Substitutions in a nanobody directed against a PIN family toxin from Euzebyaceae

The target, the PIN family toxin component of a Euzebyaceae toxin-antitoxin system: MAEFLVDRSLGRHVVPNAVRAQGHTVHTLWSVYGDAEQDLADTEFLGDAGRHGWAVLTGDMRIRRVAHELAVVEAEGVRMFALPRGHLRGVEQAARFVDNLPAILRACDRPGPYIYAVLRDRIERRWP

The starting nanobody, numbered sequentially along its chain like the target: QVQLQESGGGLVQAGGSLRLSCAASGSIGRVLISDWDRQAPGKQRELVATILHTGTTSYADSVKGRFTISRDNAKNTVYLQMNSLKPEDTAVYYCNALFGFRGEPTERYWGQGTQVTVSS

Modelled complex:
């Protein structure tokens, strides 16, 4: 079984609950950090994800363009799965992750660091 | 601002038990994540056990079923109960904790470590 951390771009309910319904442990920033998540820098939760072996699910690919956050992904061996488009609603986001869970789990058998795009019917490595 | 002090390490025969304590003092905010790590000579530090502020626990595969992490909030202390110890558990054990307070960045603090030696 894999253990996931869902970032704030995917909310606390729809995506996390859909992945939990598939039998996986899913943390949210709220469940880990509580009120402190409001001021939490992305580098902090990325570091914790690497340390604790949580694969990160995120709603966008912008981290590849933020050098200091990408440096943490690399340094901490973070395994990341991101939606390449920011226009999906929560139910559609959940469907993307759930439909691709077998591929995501197979990728999670390999250590990070990496970032995959989660497409409608497959995942694609986009970094490195 | 925060100091973490480990205690409870020592020499024990294989099959034995030890209980490590990690007491927090100083300007303590809310503890969000508490971890026990260990480092054997010549090896990389590894995460052994975690307890989240919600009480959720997790363990490295190598210690599941043998080690139990717990927390006493009244004493600001986190414990690691280590049962059925093996020589492979010989290491320096470090506690660390992530502290958070509304309106301030989170910070992680590390203890100095306590030696655990398991003889065969």
């Amino acid at each position: 079984m894999a253990e996931f951390l869902v970032d704030r771009s995917l909310g606390r309910h729809v995506v996390p609950n859909a992945v939990r319904a598939q039998g996986h442990t899913v943390h949210t920033l709220w469940s880990v950090y509580g009120d402190a998540e409001q001021d939490l820098a992305d580098t902090e939760f990325l570091g914790d994800a690497g340390r604790h072996g949580w694969a990160v699910l995120t709603g966008d690919m912008r981290i590849r363009r933020v050098a200091h956050e990408l440096a943490v992904v690399e340094a901490e061996g973070v395994r990341m799965f991101a939606l390449p488009r920011g226009h999906l609603r929560g139910v559609e986001q959940a469907a993307r992750f759930v439909d691709n869970l077998p591929a995501i789990l197979r990728a999670c058998d390999r250590p990070g660091p990496y970032i995959y795009a989660v497409l409608r019917d497959r995942i694609e490595r986009r970094w490195p | 601002q925060v100091q973490l002090q480990e205690s409870g390490g020592g020499l024990v025969q294989a099959g034995g038990s030890l209980r490590l304590s990690c007491a927090a003092s100083g300007s303590i905010g809310r503890v969000l994540i508490s971890d026990w790590d260990r480092q054997a000579p010549g090896k990389q530090r590894e995460l052994v056990a975690t307890i989240l502020h919600t009480g959720t626990t997790s363990y490295a595969d190598s210690v599941k079923g043998r080690f139990t992490i717990s927390r006493d909030n009244a004493k600001n202390t986190v414990y690691l109960q280590m049962n059925s110890l093996k020589p492979e558990d010989t290491a320096v054990y470090y506690c660390n904790a992530l502290f958070g307070f509304r309106g301030e960045p989170t910070e992680r603090y590390w203890g100095q470590g306590t030696q655990v030696t398991v003889s065969s």

All structures and binding effects described here were predicted by computation, and none was measured in an experiment.

(1) There was reason to expect that I33H with P105R would make binding much weaker. In the starting design, which served as the baseline, Ile33 of CDR1 lay against the target's Val32, Asp48 and His52, while Pro105 of CDR3 only grazed its Glu44. The candidate could not be placed on the target with confidence. A polar histidine may have suited the partly nonpolar site poorly, or removing the proline may have loosened CDR3. The baseline was kept.

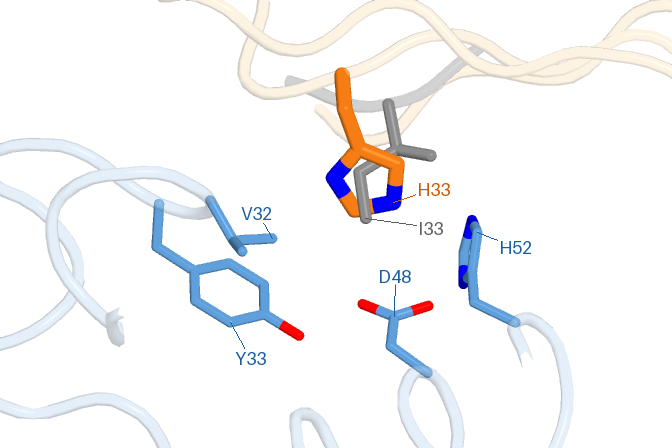
I33H beside target Val32, Tyr33, Asp48 and His52, with the old side chain gray, the new one orange and the target's residues blue. Here and below, any dashes link polar atoms that lie close in one sampled model; a bond that most other predictions lack is treated as absent in the text.

(2) Per the model, R30D with T106Y greatly impaired recognition of the target. Arg30 of CDR1 had made no lasting contact, whereas Thr106 of CDR3 had hydrogen-bonded to target Glu44. No reliable binding mode emerged, and the pair was dropped. Plausibly, the tyrosine was too long to preserve that bond, or the added negative charge was unwelcome near an acidic surface.

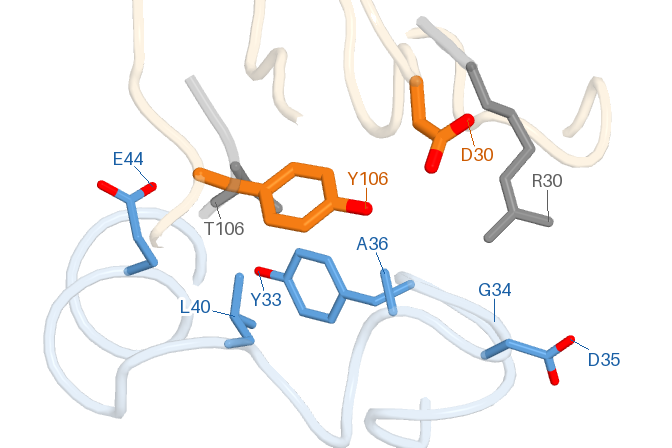
T106Y and R30D with target Tyr33, Asp35, Ala36, Leu40 and Glu44.

(3) With L98I and R108Y in place in CDR3, predicted binding fell. Leu98 had rested on target Tyr33, but Ile98 merely brushed Asp48 and Arg51. The binder's Arg108 had formed a salt bridge with target Asp48, despite the like charge of Arg51 nearby, and Tyr108 retained only a glancing contact with Arg51. Losing the ion pair probably outweighed any relief from repulsion, although the lost Tyr33 contact may also have mattered. The baseline stood.

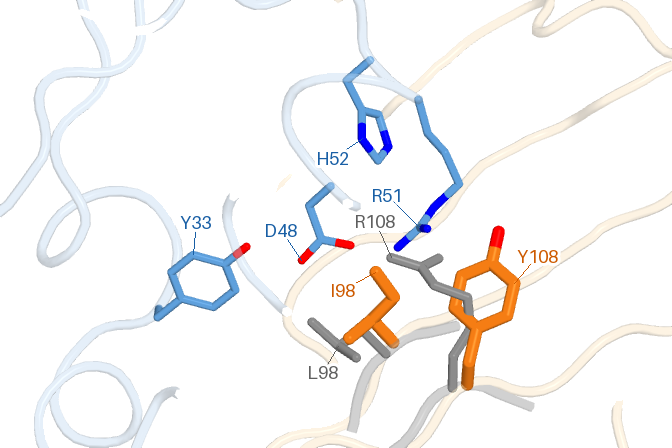
R108Y and L98I with target Tyr33, Asp48, Arg51 and His52.

(4) Once D35H and L98W were introduced, the binder was predicted to hold the target much more loosely. Its Asp35, in CDR1, had made a salt bridge with target Arg51 and a hydrogen bond to His52. Histidine lacks the negative charge for that bridge, and tryptophan may have been too bulky for the place of Leu98 beside target Tyr33. These explanations remained tentative because the candidate had no dependable pose, and it was set aside.

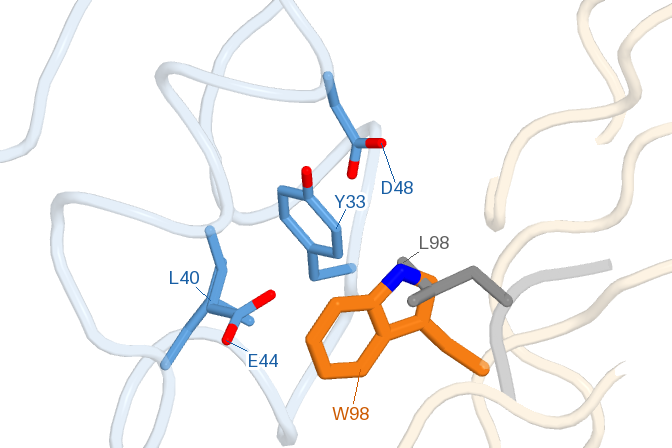
L98W with target Tyr33, Leu40, Glu44 and Asp48.

(5) There was reason to expect much weaker binding from L52T with R108D. Leu52 of CDR2 had only skimmed the target's His27 and Trp54. The charge reversal at binder position 108 seemed the more disruptive substitution, since it replaced the salt-bridge partner of target Asp48 with another acid. The modelled complex was too uncertain to confirm this, and neither substitution was retained.

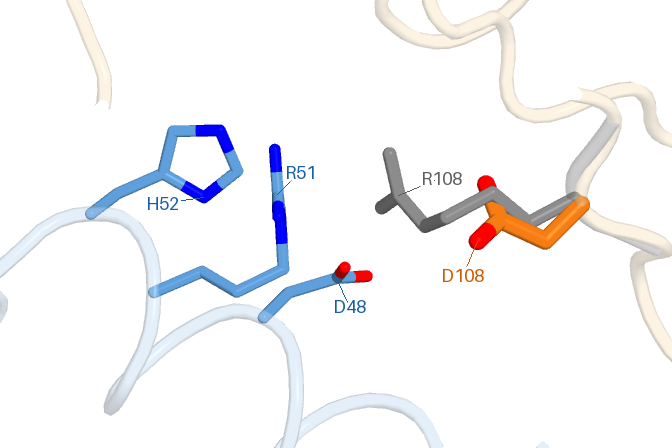
R108D, laid onto the baseline's pose, with target Asp48, Arg51 and His52.

(6) Per the model, I33N with H53Q severely impaired recognition. Asparagine put a small amide where Ile33 had offered a nonpolar surface to target Val32. Glutamine replaced His53 of CDR2, which had hydrogen-bonded to the backbone of target Ser31 and Val32. The candidate found no convincing orientation and was discarded. As with I33H, a polar residue at binder position 33 accompanied a large loss, though it was not the sole substitution in either case.

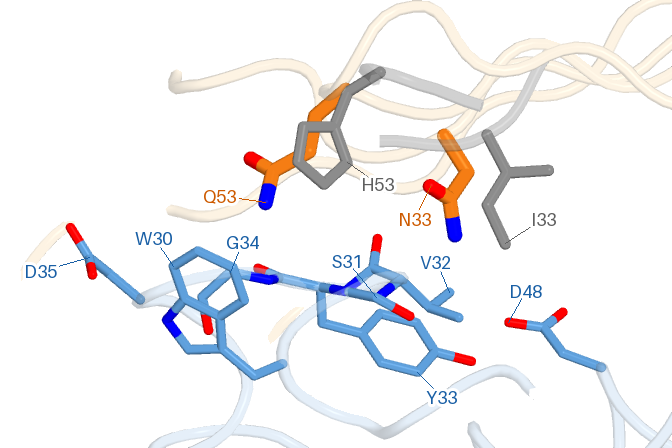
H53Q and I33N with target Trp30, Ser31, Val32, Tyr33 and Asp48.

(7) With L32A in CDR1 and G100S in CDR3, predicted binding rose sharply. Ala32 still touched target Tyr33, and Ser100 met target Ala36, whereas the glycine had made no steady contact. The binder's Ile33 gained contact with Tyr33, and its Leu52 reached Val32. In exchange, its Ile33 and Asp35 no longer lay against target His52, Asp35 came close to the like-charged Asp48, and His53 lost its hydrogen bond to the Ser31 backbone. The smaller alanine may have let the binder settle differently around Tyr33, while serine may have steadied CDR3. This candidate became the baseline.

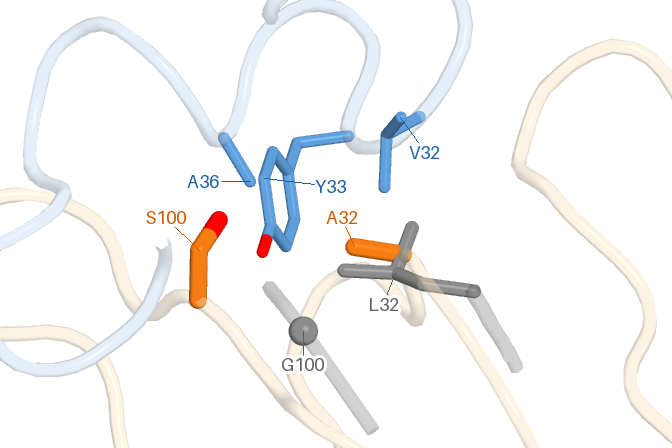
L32A and G100S with target Val32, Tyr33 and Ala36.

(8) Once L52F and S100Q were introduced, the binder was expected to bind far more loosely. Phe52 kept the leucine's contacts with target Val32 and Trp54 and added His27 and His52. Gln100 stayed against target Ala36 and hydrogen-bonded to the backbone of target Asp35. Elsewhere, however, the binder lost the contact of Ile33 with Val32, the hydrogen bond from its own Asp35 to His52, and the backbone pairing of Thr54 with Ser31. The larger side chains apparently won their contacts by displacing more useful ones, and the baseline was retained.

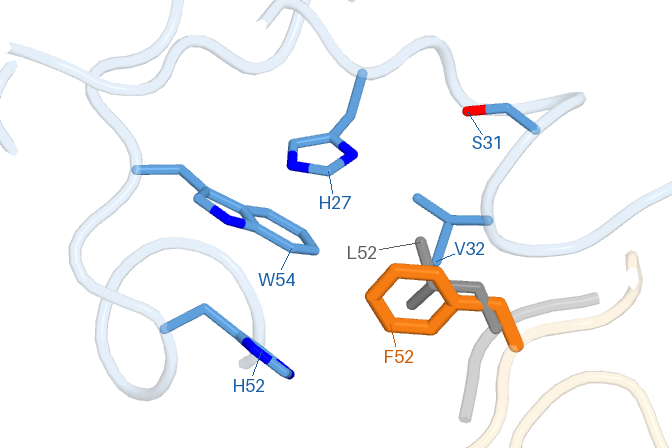
L52F with target His27, Ser31, Val32, His52 and Trp54.

(9) There was reason to expect that A32L with F99Y would weaken binding considerably. The restored Leu32 touched target Tyr33, as alanine had, and CDR3 position 99 made no steady contact with either aromatic residue. The surrounding rearrangements seen in candidate 7 were reversed even though Ser100 remained: among them, the binder's Ile33 left Tyr33 and its Leu52 left Val32. This suggested that the small residue at position 32 underlay the more favorable fit, although an effect of F99Y could not be excluded. Ala32 and Phe99 were kept.

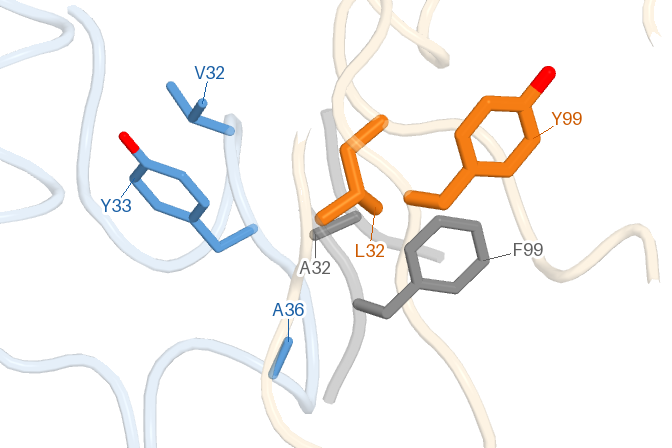
A32L and F99Y with target Val32, Tyr33 and Ala36.

(10) Per the model, I33F with L98I enhanced recognition of the target. Where Ile33 had touched the target's Val32 and Tyr33, Phe33 also reached Asp48 and His52, its broad ring apparently spanning the space between these helical residues. Ile98 remained against target Tyr33 and exchanged the leucine's contact with Glu44 for one with Leu40, a better match for a hydrocarbon side chain. The binder's His53 gained a backbone hydrogen bond with Ser31, while framework Leu47 lost touch with Arg51. L98I had been part of a loss in candidate 3, so its effect may have depended on its surroundings, or R108Y may have caused that loss. Both substitutions entered the baseline.

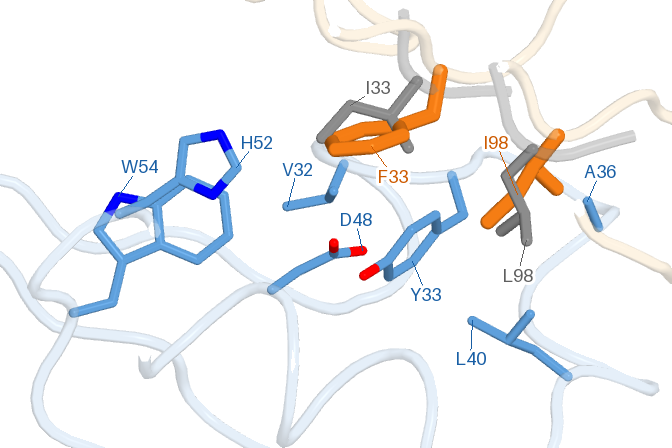
I33F and L98I with target Val32, Tyr33, Leu40, Asp48 and His52.

(11) With D35E and I98V in place, computed binding fell steeply. The binder's Glu35 preserved the salt bridge to target Arg51 and the hydrogen bond to His52, and it avoided the like charge of Asp48. The shorter Val98, however, lost hold of target Tyr33 and Leu40. The binder's Phe33 also left His52, its Leu52 left Trp54, and His53 traded its backbone pairing with Ser31 for other hydrogen bonds to the target's main chain. The added polar contacts seemingly could not compensate for poorer packing, so the baseline was unchanged.

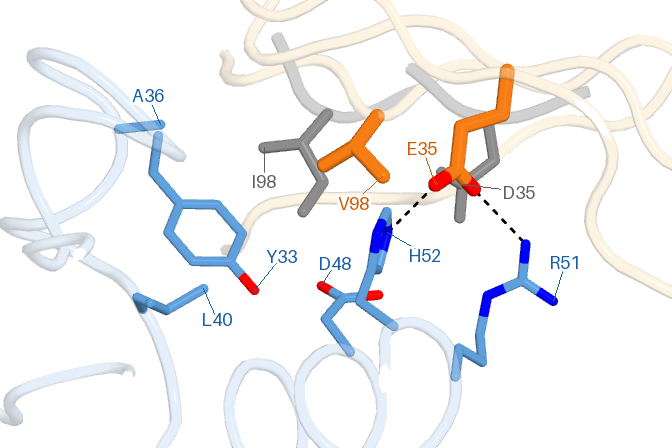
D35E and I98V with target Tyr33, Leu40, Asp48, Arg51 and His52.

(12) Once L52V and R108N were introduced, the binder was predicted to bind much less tightly. Val52 maintained contact with target Val32 and Trp54 and added Ser31. Arg108 had by this stage been forming salt bridges with target Glu44 and Asp48, which the short, neutral Asn108 scarcely reached. In the same loop, Ile98 lost target Leu40 and Thr106 lost its packing against Ala36. Together with the tyrosine and aspartate results, this suggested that a long, positive side chain at position 108 anchored CDR3. The candidate was not carried forward.

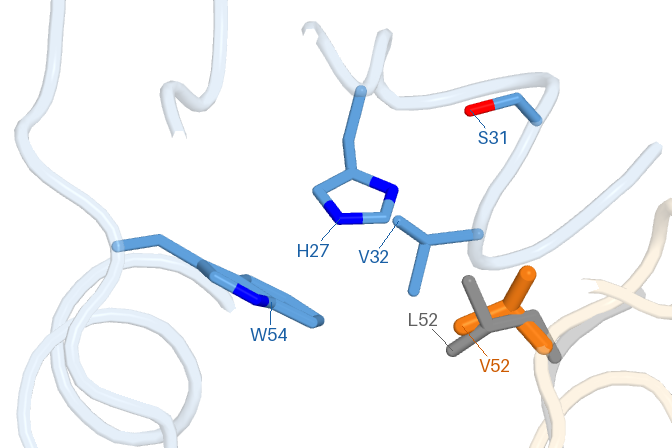
L52V with target His27, Ser31, Val32 and Trp54.

(13) There was reason to expect far weaker binding from H53R with I98L. His53 had nestled against the target's Trp30, Tyr33 and Gly34, its main chain hydrogen-bonded to that of Ser31 and Val32. Arg53 offered only a hydrogen bond to the Trp30 backbone and contact with Gly34, and the neighboring Thr54 lost its backbone pairing with Ser31. Leu98 kept target Tyr33 but not Leu40. A new salt bridge between the binder's Arg30 and the target's Asp35 evidently did not offset these losses, and the baseline remained.

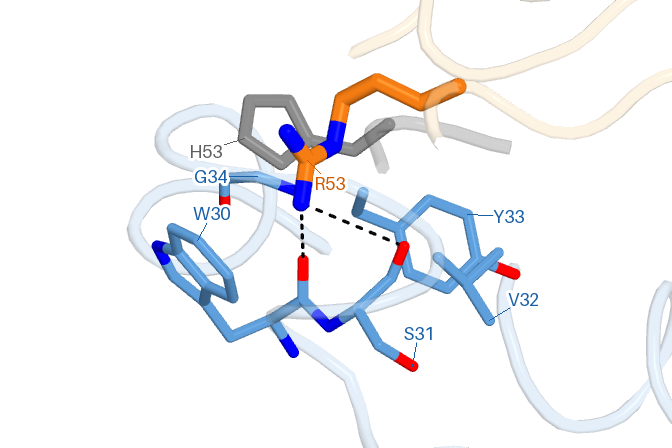
H53R with target Trp30, Ser31, Val32, Tyr33 and Gly34.

(14) Per the model, F33I with H53R markedly impaired recognition. Of the target residues touched by Phe33, Ile33 retained only His52. Arg53 behaved as in the preceding candidate, and again the binder's Leu52 left Val32 and its Thr54 lost the backbone bond with Ser31. The same disruption alongside different partner substitutions implicated the arginine, which probably could not sit in the space occupied by the compact histidine ring. Neither substitution was kept.

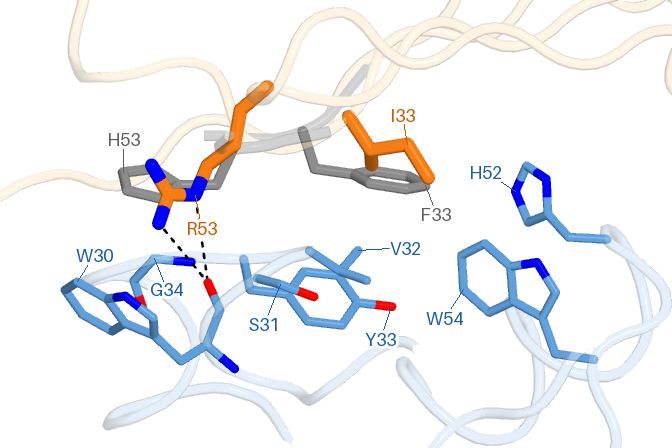
H53R and F33I with target Trp30, Ser31, Val32, Tyr33, Gly34 and His52.

(15) With T54H and T106W in place, predicted binding fell. His54 of CDR2 still touched and hydrogen-bonded to target Ser31, but no longer through its own backbone, and the adjacent His53 lost its backbone pairing with Ser31 and its contact with Trp30. Thr106 had hydrogen-bonded to the backbone of target Ala36 and rested against Ala36, Asp39 and Leu40. Trp106 gave up that bond and the Leu40 contact, although its backbone bonded to Asp39. The small threonines appeared to fit these sites better than the rings did, and the baseline was retained.

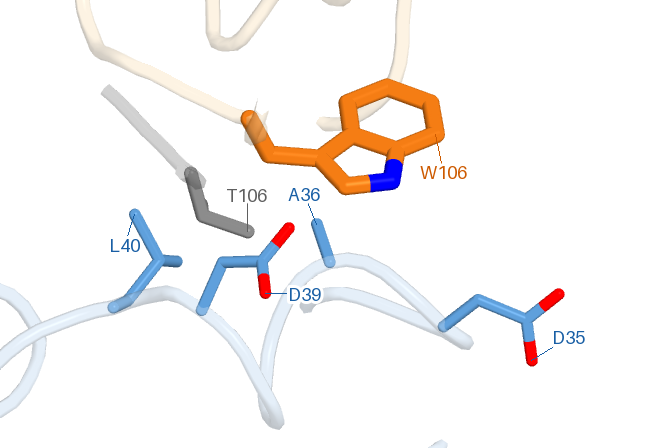
T106W with target Asp35, Ala36, Asp39 and Leu40.

The best design was candidate 10, which carried L32A, I33F, L98I and G100S. It had a confidently modelled interface and was predicted to bind far more strongly than the starting nanobody.

Its sequence was: QVQLQESGGGLVQAGGSLRLSCAASGSIGRVAFSDWDRQAPGKQRELVATILHTGTTSYADSVKGRFTISRDNAKNTVYLQMNSLKPEDTAVYYCNAIFSFRGEPTERYWGQGTQVTVSS

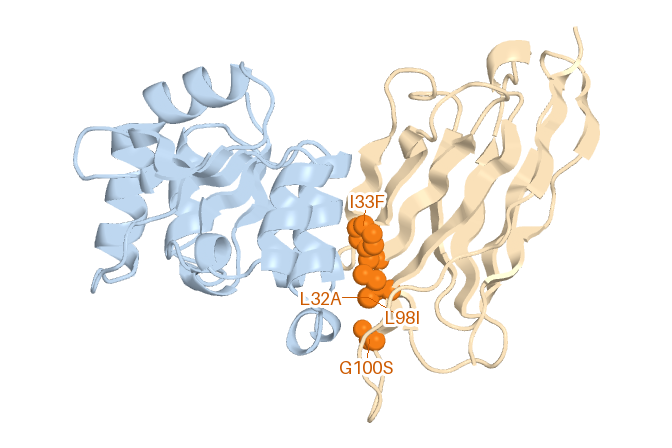
The whole final complex, with the target pale blue, the binder pale orange and the side chains that differ from the start shown as orange spheres.

Because substitutions were made in pairs, the preferences at individual positions remained inferences. The predictions favored a binder that enclosed the target's Val32 and Tyr33 with nonpolar side chains of well-matched size: a small alanine at position 32, phenylalanine at 33, leucine at 52, and isoleucine at 98 reaching toward target Leu40. Beside this core, they favored His53 and Thr54, with CDR2 paired to the target's backbone around Ser31, and the small polar Ser100 and Thr106 near target Ala36. The charged part of the site was best met by the binder's Asp35 and framework Asp37 opposite Arg51, by Asp35 and Thr50 hydrogen-bonding to His52, and by Arg108 opposite Glu44 and Asp48.

The predictions argued against polar residues at binder position 33, arginine at 53, loss of the positive charge at 108, and side chains either larger or smaller than the leucine or isoleucine at 52 and 98. Bulkier residues at 32, 54, 100 and 106 also appeared in candidates predicted to bind more weakly. Additional contacts were generally not favored when they came at the cost of the nonpolar core or the CDR2 backbone pairing.